# Fitting a nanobody to a DUF4258 domain-containing protein

The site on this DUF4258 domain-containing protein posed a mixed chemical problem. Glutamates and arginines lay among hydrophobic side chains and exposed backbone, so a binder had to cover the greasy parts without stranding polar groups away from water. All structures and outcomes here are computational predictions, and none comes from an assay.

Target sequence: MSNIIPMKAPQPKKLSRQEFKNHVLKLLETGQVKVTAHLRRDHPERAISFRQIEMCLEKGTVQTDPFLNAYGNWQGEIYRHMAGQELIVVAALEWEEQVIVITAFEP

Starting nanobody: QVQLQESGGGLVQPGGSLRLSCAASGDVESIVRIGWYRQSPGKQRELVATINSLGYPNHVYSVKGRFTISRENAKNAWYLQMNSLKPEDTGVYYCHARLHDGEDSWGQGTQVTVSS

Predicted starting complex, target first:
């Protein structure tokens, strides 16, 4: 008897906008999202809440092609407009581990 | 910081039901995920179910169809409804919170005993 844990899929060499979004959604559904400390400190008076970031990750659109960043992680920008507010979330995928929210801002 | 308090454990016969509660206080808006874990004697703590801050639940195979994790939106409280309990479900059940900064918070645990 063995309890085989499926191996994590290797990180692809190419990633479309839709594939990037699909992986973000999968990790979001299991709560595998981390927001960097820098983001929390920079805008206390205009604080973009975790809930706003979360909704942008879920409902927003990847409008530019993802790219491999300096750390070797797929990085993309997710855009959402609602209720008179625009938000861009810059996110990177630690492949099948978590979404790292690098920054968020109102364009 | 988030503080967690479990309740609802107890002794129940096989086939019975219990509902565990987890109440959170402190910076509850930072929670990205709530989970229930359990630890049986002589074994490692294991995941039972999670629910993210958007309300998406996930249950491990061994409890799927018998246990249901849920959230009480207005009260910063989460529940684990446990039905069709089996002796192998016996253990200490812990509420866990993952925060968006990567930190973890744990409750003290509540004992569930299913006697055959």
């Amino acid at each position: 008897m063995s309890n085989i844990i499926p191996m994590k899929a290797p990180q692809p060499k190419k990633l479309s906008r839709q594939e990037f979004k699909n992986h973000v959604l999968k990790l979001l559904e299991t709560g595998q999202v981390k927001v960097t400390a820098h983001l929390r400190r920079d805008h206390p008076e205009r604080a973009i809440s975790f809930r706003q970031i979360e909704m942008c990750l879920e409902k927003g659109t990847v409008q530019t092609d993802p790219f491999l960043n300096a750390y070797g992680n797929w990085q993309g920008e997710i855009y959402r407009h609602m209720a008179g507010q625009e938000l861009i979330v810059v996110a990177a995928l630690e492949w099948e581990e978590q979404v790292i929210v690098i920054t968020a801002f109102e364009p | 910081q988030v503080q967690l308090q479990e309740s609802g454990g107890g002794l129940v016969q096989p086939g019975g039901s219990l509902r565990l509660s987890c109440a959170a206080s402190g910076d509850v808006e930072s929670i990205v995920r709530i989970g229930w874990y359990r630890q049986s004697p002589g074994k490692q703590r294991e995941l039972v179910a999670t629910i993210n801050s958007l309300g998406y639940p996930n249950h491990v195979y061994s409890v799927k169809g018998r246990f249901t994790i849920s959230r009480e939106n207005a009260k910063n409280a989460w529940y684990l409804q446990m039905n069709s309990l089996k002796p192998e479900d016996t253990g200490v059940y812990y509420c866990h919170a993952r925060l968006h900064d990567g930190e973890d918070s744990w409750g003290q645990g509540t004992q569930v005993t299913v006697s055959s």

Numbering is sequential along each chain, with no antibody scheme. Each candidate was made from the best design so far, called the reference, and compared with it.

## The CDR1 and CDR2 loops

The first candidate combined Ile31Leu in CDR1 with Asn58His in CDR2. The original residues only grazed target Phe50 and Thr30, respectively. Its predicted binding underperformed the reference. No reliable pose emerged, and such marginal contacts did not explain the loss.

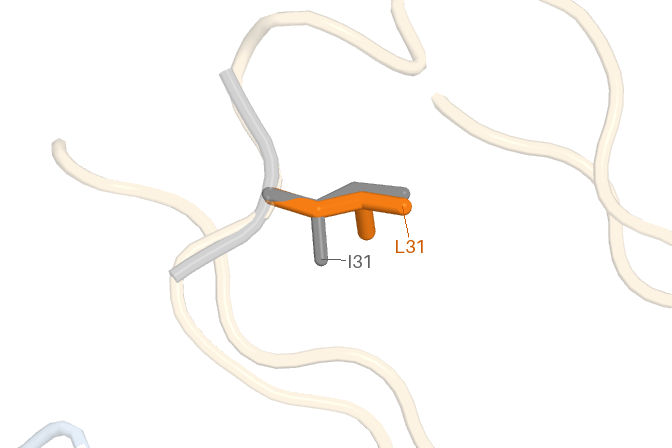
Ile31Leu, with no target residue near enough to draw; close-ups show old side chains in gray, new ones in orange and target residues in blue. In every panel, a dashed line is a polar contact in that particular model; the text counts only contacts that most of the models share.

Next came Glu29Asp with Leu54Ile. Binder Glu29 brushed target Phe50 and Arg51, while Leu54 rested against target Leu28, Glu54 and Glu58. The computed affinity trailed the reference by a wide margin, and the pose was uncertain. Isoleucine branches nearer the backbone and may have fitted poorly, although neither mutation was tested alone.

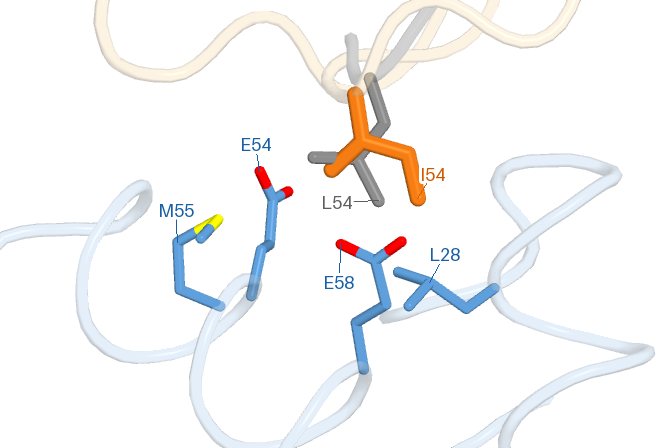
Leu54Ile beside target Leu28, Glu54, Met55 and Glu58.

## Around target Phe50 and Glu54

Ser30Trp, Arg33Val and His100Phe arrived together. Ser30 had no steady contact, and Arg33 hydrogen-bonded to the backbone of target Thr30. His100, in CDR3, lay against target Val35, Arg40 and Phe50, with a backbone-to-backbone hydrogen bond to that valine. The modelled complex appeared more stable, and this candidate became the reference.

In a shifted pose, Trp30 met target Arg40 and Phe50, and binder Val32 and Val33 met target Gly31. Phe100 kept the backbone bond and nestled among target Val33, Val35, Phe50 and Glu54. A nonpolar ring plausibly suited this largely hydrophobic patch, but the gain belonged to the three mutations as a set.

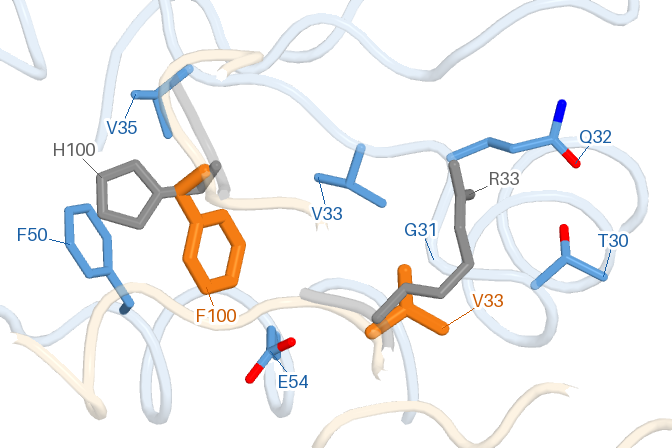
His100Phe and Arg33Val with target Thr30, Gly31, Val33, Val35, Phe50 and Glu54.

Trp30Ile, Leu54Gln and Tyr56Asn replaced that tryptophan, the leucine against target Leu28, and a tyrosine that touched target Glu29 and hydrogen-bonded to target Glu58. Against the reference, predicted binding was far weaker, with no dependable pose. Removing so much nonpolar surface at once may have been responsible.

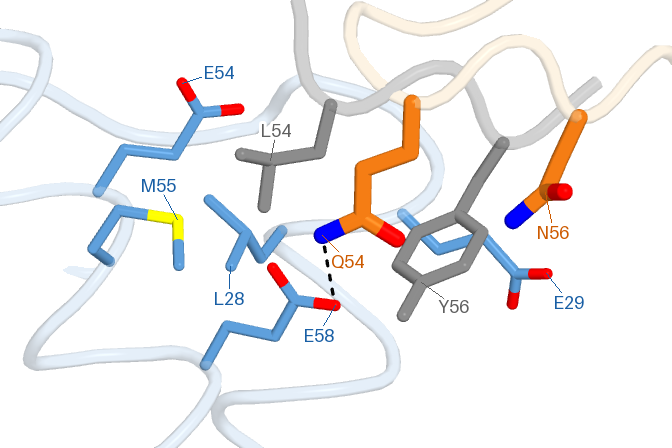
Leu54Gln and Tyr56Asn near target Leu28, Glu29, Glu54 and Glu58.

## The backbone around target Gly31

Asn52Thr changed a CDR2 residue that hydrogen-bonded to the backbone of target Leu28 and Glu29. This variant's predicted binding far outperformed the reference, and the mutation was carried forward. Thr52 sat against target Thr30 and Gly31, while binder Asn58 gained a hydrogen bond to the backbone of target Glu29. Glycine allows a close approach, and the compact threonine probably fitted that surface more snugly.

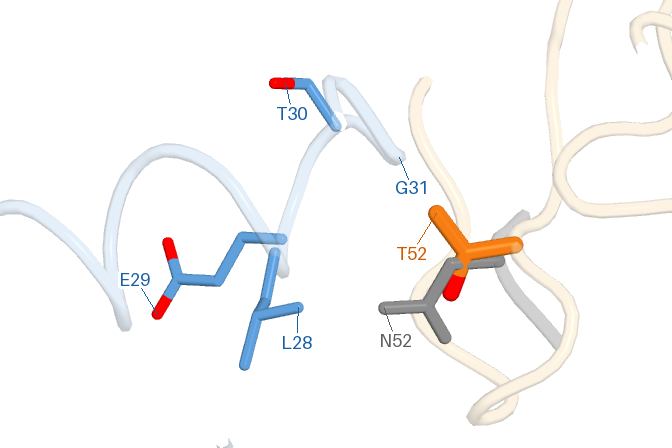
Asn52Thr alongside target Leu28, Glu29, Thr30 and Gly31.

Asp27Asn, Val32Leu and Val33Ala all fell in CDR1, where Asp27 had no steady partner and both valines touched target Gly31. The expected affinity fell far below the reference. Asn27 stayed unengaged and Leu32 additionally reached target Val33, but Ala33 and Thr52 lost hold of target Gly31. Looser packing there may have outweighed a new salt bridge between binder Asp101 and target Arg40.

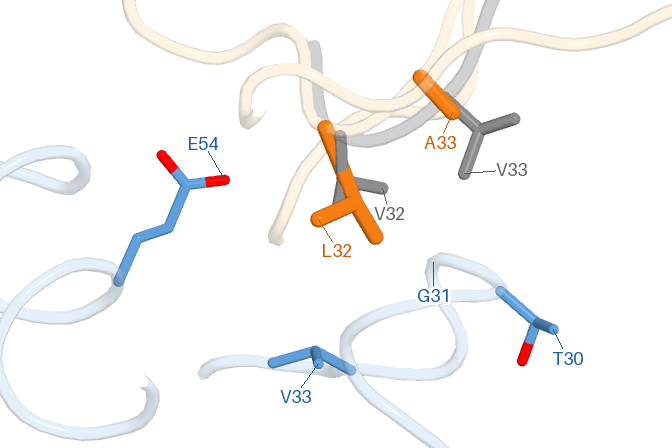
Val32Leu and Val33Ala with target Thr30, Gly31, Val33 and Glu54.

Val32Asn altered just one of the valines on target Gly31. The modelled complex appeared about as stable as the reference, so valine stayed. Asn32 hydrogen-bonded to the backbone of target Gly31 and Val33, while Phe100 lost contact with the latter. The new bonds perhaps only repaid the lost packing and the cost of desolvating an amide.

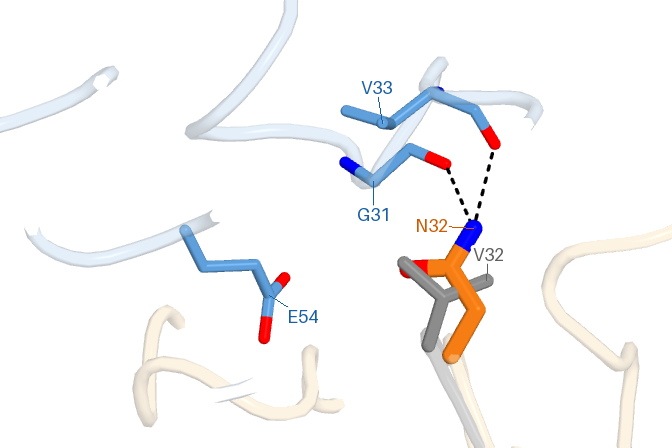
Val32Asn near target Gly31, Val33 and Glu54.

Another candidate carried Val32Asp, Tyr56Phe and Phe100Leu, at positions touching target Gly31, Glu58 and the Phe50 patch, respectively. Its computed binding was far weaker than the reference's, and it could not be placed reliably. A buried charge, a missing hydroxyl and a lost ring were all possible causes.

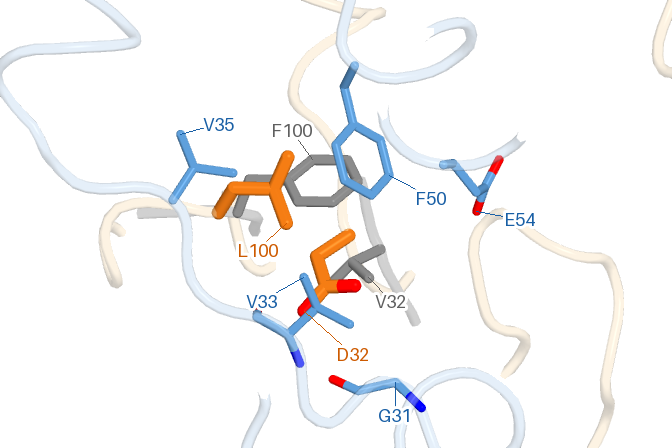
Phe100Leu and Val32Asp with target Gly31, Val33, Val35, Phe50 and Glu54.

## The flank at target Arg40

Trp30Ser restored the starting residue, removing the ring that lay on target Arg40 and Phe50. Predicted binding paralleled the reference, which kept Trp30. Ser30 only skimmed target Phe50, and binder Glu29 gained a backbone hydrogen bond to target Arg51. The tryptophan thus looked dispensable, suggesting that the earlier gain owed more to Arg33Val, His100Phe or both.

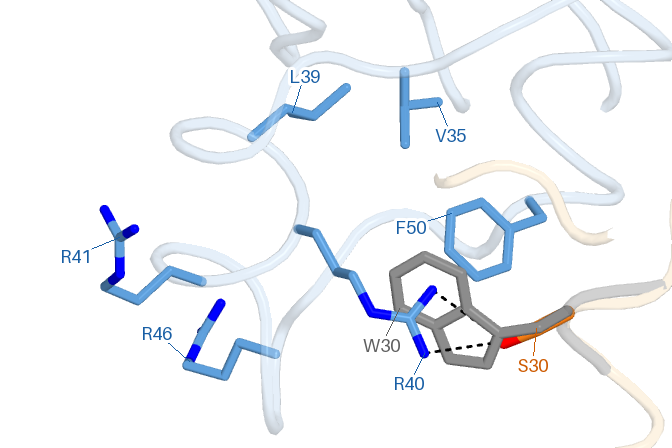
Trp30Ser with target Val35, Arg40, Arg46 and Phe50.

Pro57Thr in CDR2 was paired with Asp101Ser in CDR3. Pro57 made no lasting contact, and Asp101 just reached target Lys34. The predicted affinity exceeded that of the reference, and both mutations were kept. Ser101 settled against target Arg40, while Thr57 had no steady partner. A small neutral residue may have packed more easily at 101, but an effect of replacing the proline could not be excluded.

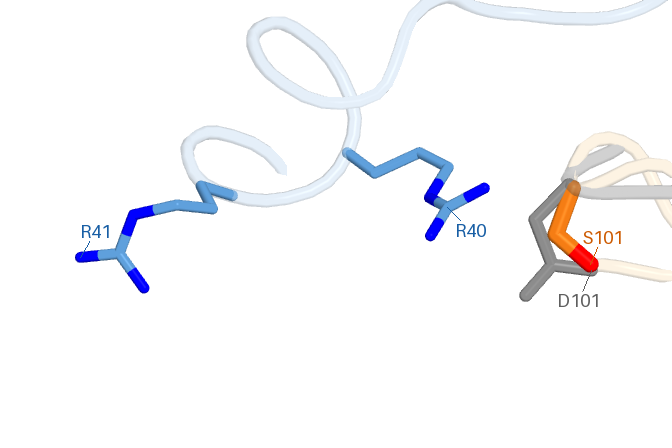
Asp101Ser beside target Arg40 and Arg41.

Phe100Ile and Ser101Leu replaced the ring in the hydrophobic patch and the serine on target Arg40. The modelled complex appeared less stable than the reference. Ile100 kept the backbone bond and touched target Val35, Arg40 and Phe50, but no longer target Val33 or Glu54. Leu101 met target Val35 and Arg40. Isoleucine's shorter reach offered a likely, though unisolated, explanation.

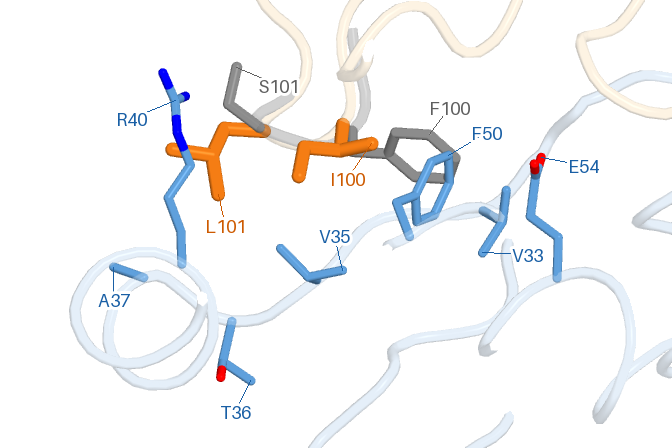
Phe100Ile and Ser101Leu among target Val33, Val35, Arg40, Phe50 and Glu54.

Glu29Leu, Trp30Phe and Ser53Lys followed. Binder Glu29 grazed target Phe50, Trp30 covered target Arg40, His43 and Phe50, and Ser53 hydrogen-bonded to target Glu54. Relative to the reference, predicted binding was far weaker, with no trustworthy pose. Despite its complementary charge, lysine may have been too long for the serine's place, though the other mutations could also have contributed.

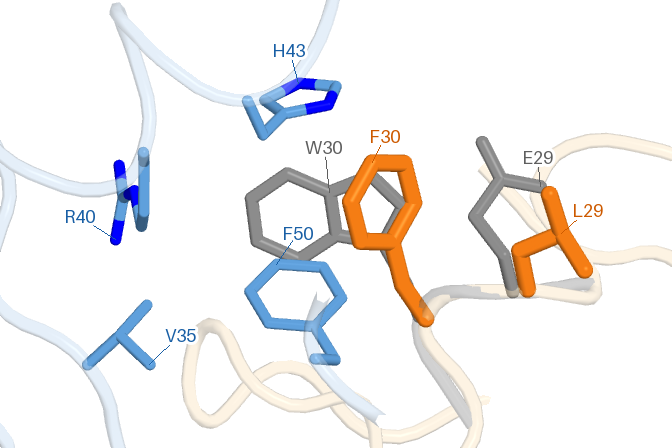
Trp30Phe and Glu29Leu, laid onto the earlier design's pose, with target Val35, Arg40, His43 and Phe50.

Glu29Asp, Val32Leu and Ser101Arg changed a glancing contact with target Phe50 and firmer ones with target Gly31 and Arg40. Computed binding greatly underperformed the reference. Asp29 remained peripheral, Leu32 added target Val33, and Arg101 lay against target Ala37, possibly repelled by target Arg40. As in the earlier Leu32 candidate, Thr52 lost target Gly31, suggesting crowding.

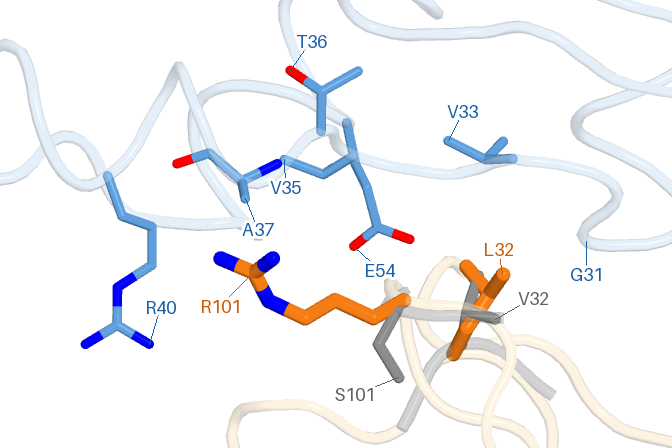
Ser101Arg and Val32Leu with target Gly31, Val33, Ala37 and Arg40.

## The acidic helix face and the neighbouring hydrophobic patch

Leu54Tyr put a ring where leucine had touched target Leu28, Glu54 and Glu58. The predicted affinity lagged far behind the reference. Tyr54 kept the first two contacts, but neither it nor Tyr56 packed against target Glu58, and Thr52 lost target Gly31. The larger side chain apparently disturbed its CDR2 neighbours.

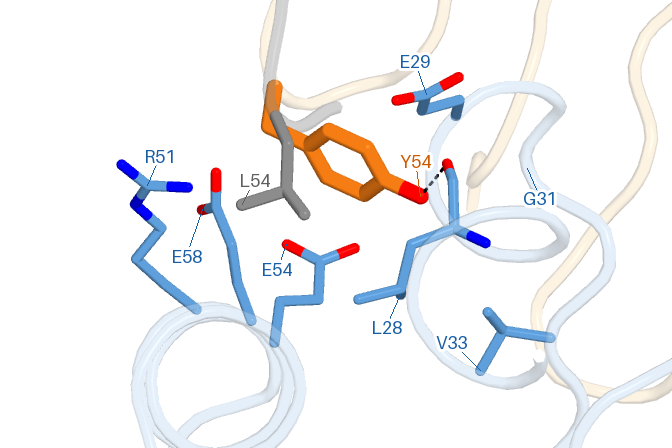
Leu54Tyr near target Leu28, Gly31, Glu54 and Glu58.

Tyr56Arg and Phe100Trp changed the tyrosine on target Glu29 and Glu58 and the ring in the hydrophobic patch. The modelled complex appeared far less stable than the reference. Arg56 formed a salt bridge with target Glu58, and Trp100 additionally reached target Ile53. However, Thr52 left target Thr30 and Gly31, and Leu54 traded target Leu28 for target Arg51 and Met55. The new contacts probably came at the expense of CDR2's fit.

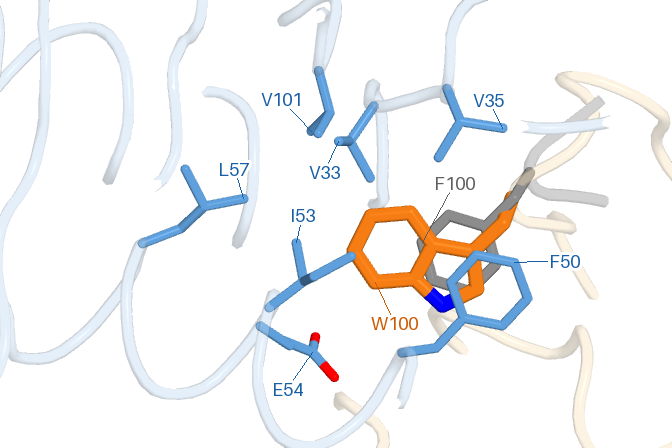
Phe100Trp among target Val33, Val35, Phe50, Ile53 and Glu54.

Tyr56Gln, Arg98His and Phe100Tyr altered the same two positions, plus a CDR3 arginine that hydrogen-bonded to the backbone of target Thr30 and Gly31. Versus the reference, expected binding was far weaker. Tyr100 added a hydrogen bond to target Glu54, but Gln56 lost target Glu58 and His98 scarcely reached target Gly31. Binder Leu54 and Asn58 also shed contacts. The shorter residues at 56 and 98 seemed unable to span the same gaps.

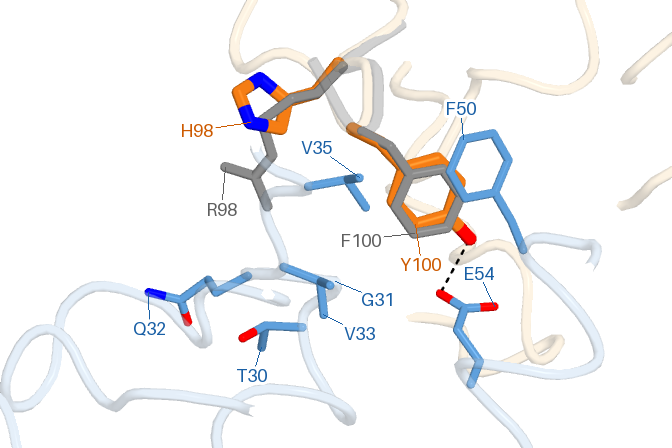
Phe100Tyr and Arg98His with target Thr30, Gly31, Val35, Phe50 and Glu54.

Leu54Trp again replaced the leucine lying among target Leu28, Glu54 and Glu58. Its predicted binding fell far short of the reference. Trp54 hydrogen-bonded to the backbone of target Leu28 and touched target Gly31, which binder Val33 and Thr52 both lost. Ser53's bond to target Glu54 also disappeared. As with tyrosine, bulk seemed to displace useful neighbours.

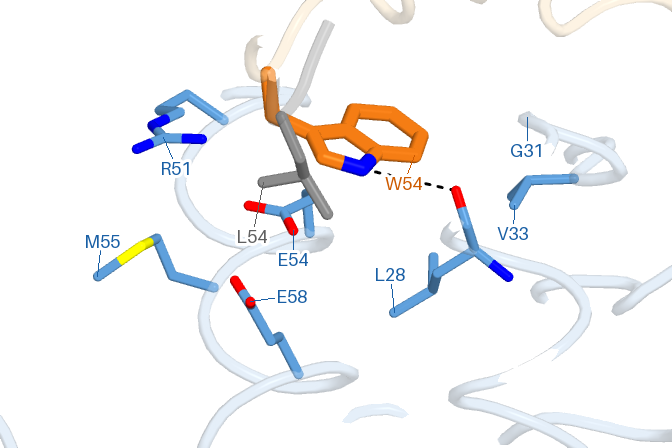
Leu54Trp near target Leu28, Gly31, Glu54 and Glu58.

Phe100Tyr alone added a hydroxyl to the ring against target Val33, Val35, Phe50 and Glu54. The computed affinity roughly equalled that of the reference, and phenylalanine stayed. Tyr100 preserved those contacts and hydrogen-bonded to target Glu54, perhaps just offsetting the cost of burying the hydroxyl. This pointed to Tyr56Gln, Arg98His or both as the source of the earlier triple mutant's loss.

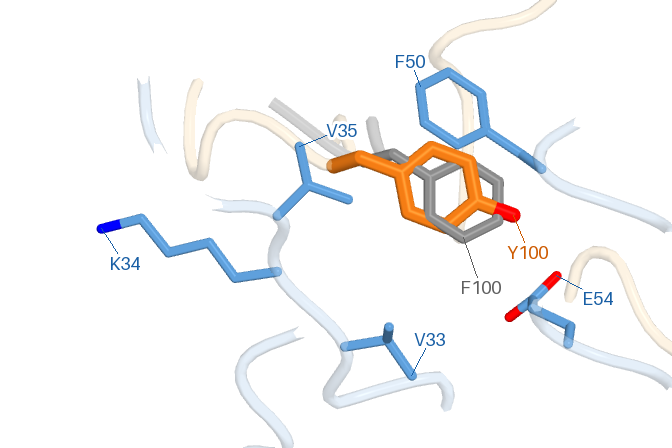
Phe100Tyr with target Val33, Val35, Phe50 and Glu54.

## The whole interface

The best design carried Ser30Trp, Arg33Val, Asn52Thr, Pro57Thr, His100Phe and Asp101Ser. It was predicted to bind far better than the starting nanobody, with a confidently modelled interface.

Final sequence: QVQLQESGGGLVQPGGSLRLSCAASGDVEWIVVIGWYRQSPGKQRELVATITSLGYTNHVYSVKGRFTISRENAKNAWYLQMNSLKPEDTGVYYCHARLFSGEDSWGQGTQVTVSS

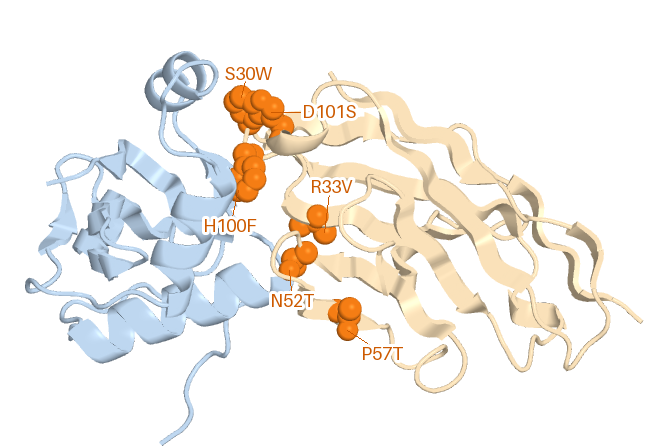
The final complex, with the target in pale blue, the binder in pale orange and side chains that differ from the start as orange spheres.

The predictions favored a close fit around target Gly31, made by binder Thr52, compact residues at 32 and 33, and Arg98 bonding to the target backbone. Along the acidic helix, they favored keeping Ser53, Leu54 and Tyr56, which combined hydrogen bonds to the target's glutamates with nonpolar packing. The hydrophobic patch suited phenylalanine or tyrosine at binder position 100. Serine at 101 was favored together with Thr57, while position 30 accepted either tryptophan or serine.

The clearest thing to avoid was a large aromatic residue at 54. Leucine at 32, aliphatic residues or tryptophan at 100, and new positive charges at 53, 56 or 101 were also disfavored, though tested only alongside other mutations. Overall, the predictions favored preserving CDR2's snug packing over adding a salt bridge or hydrogen bond at its expense.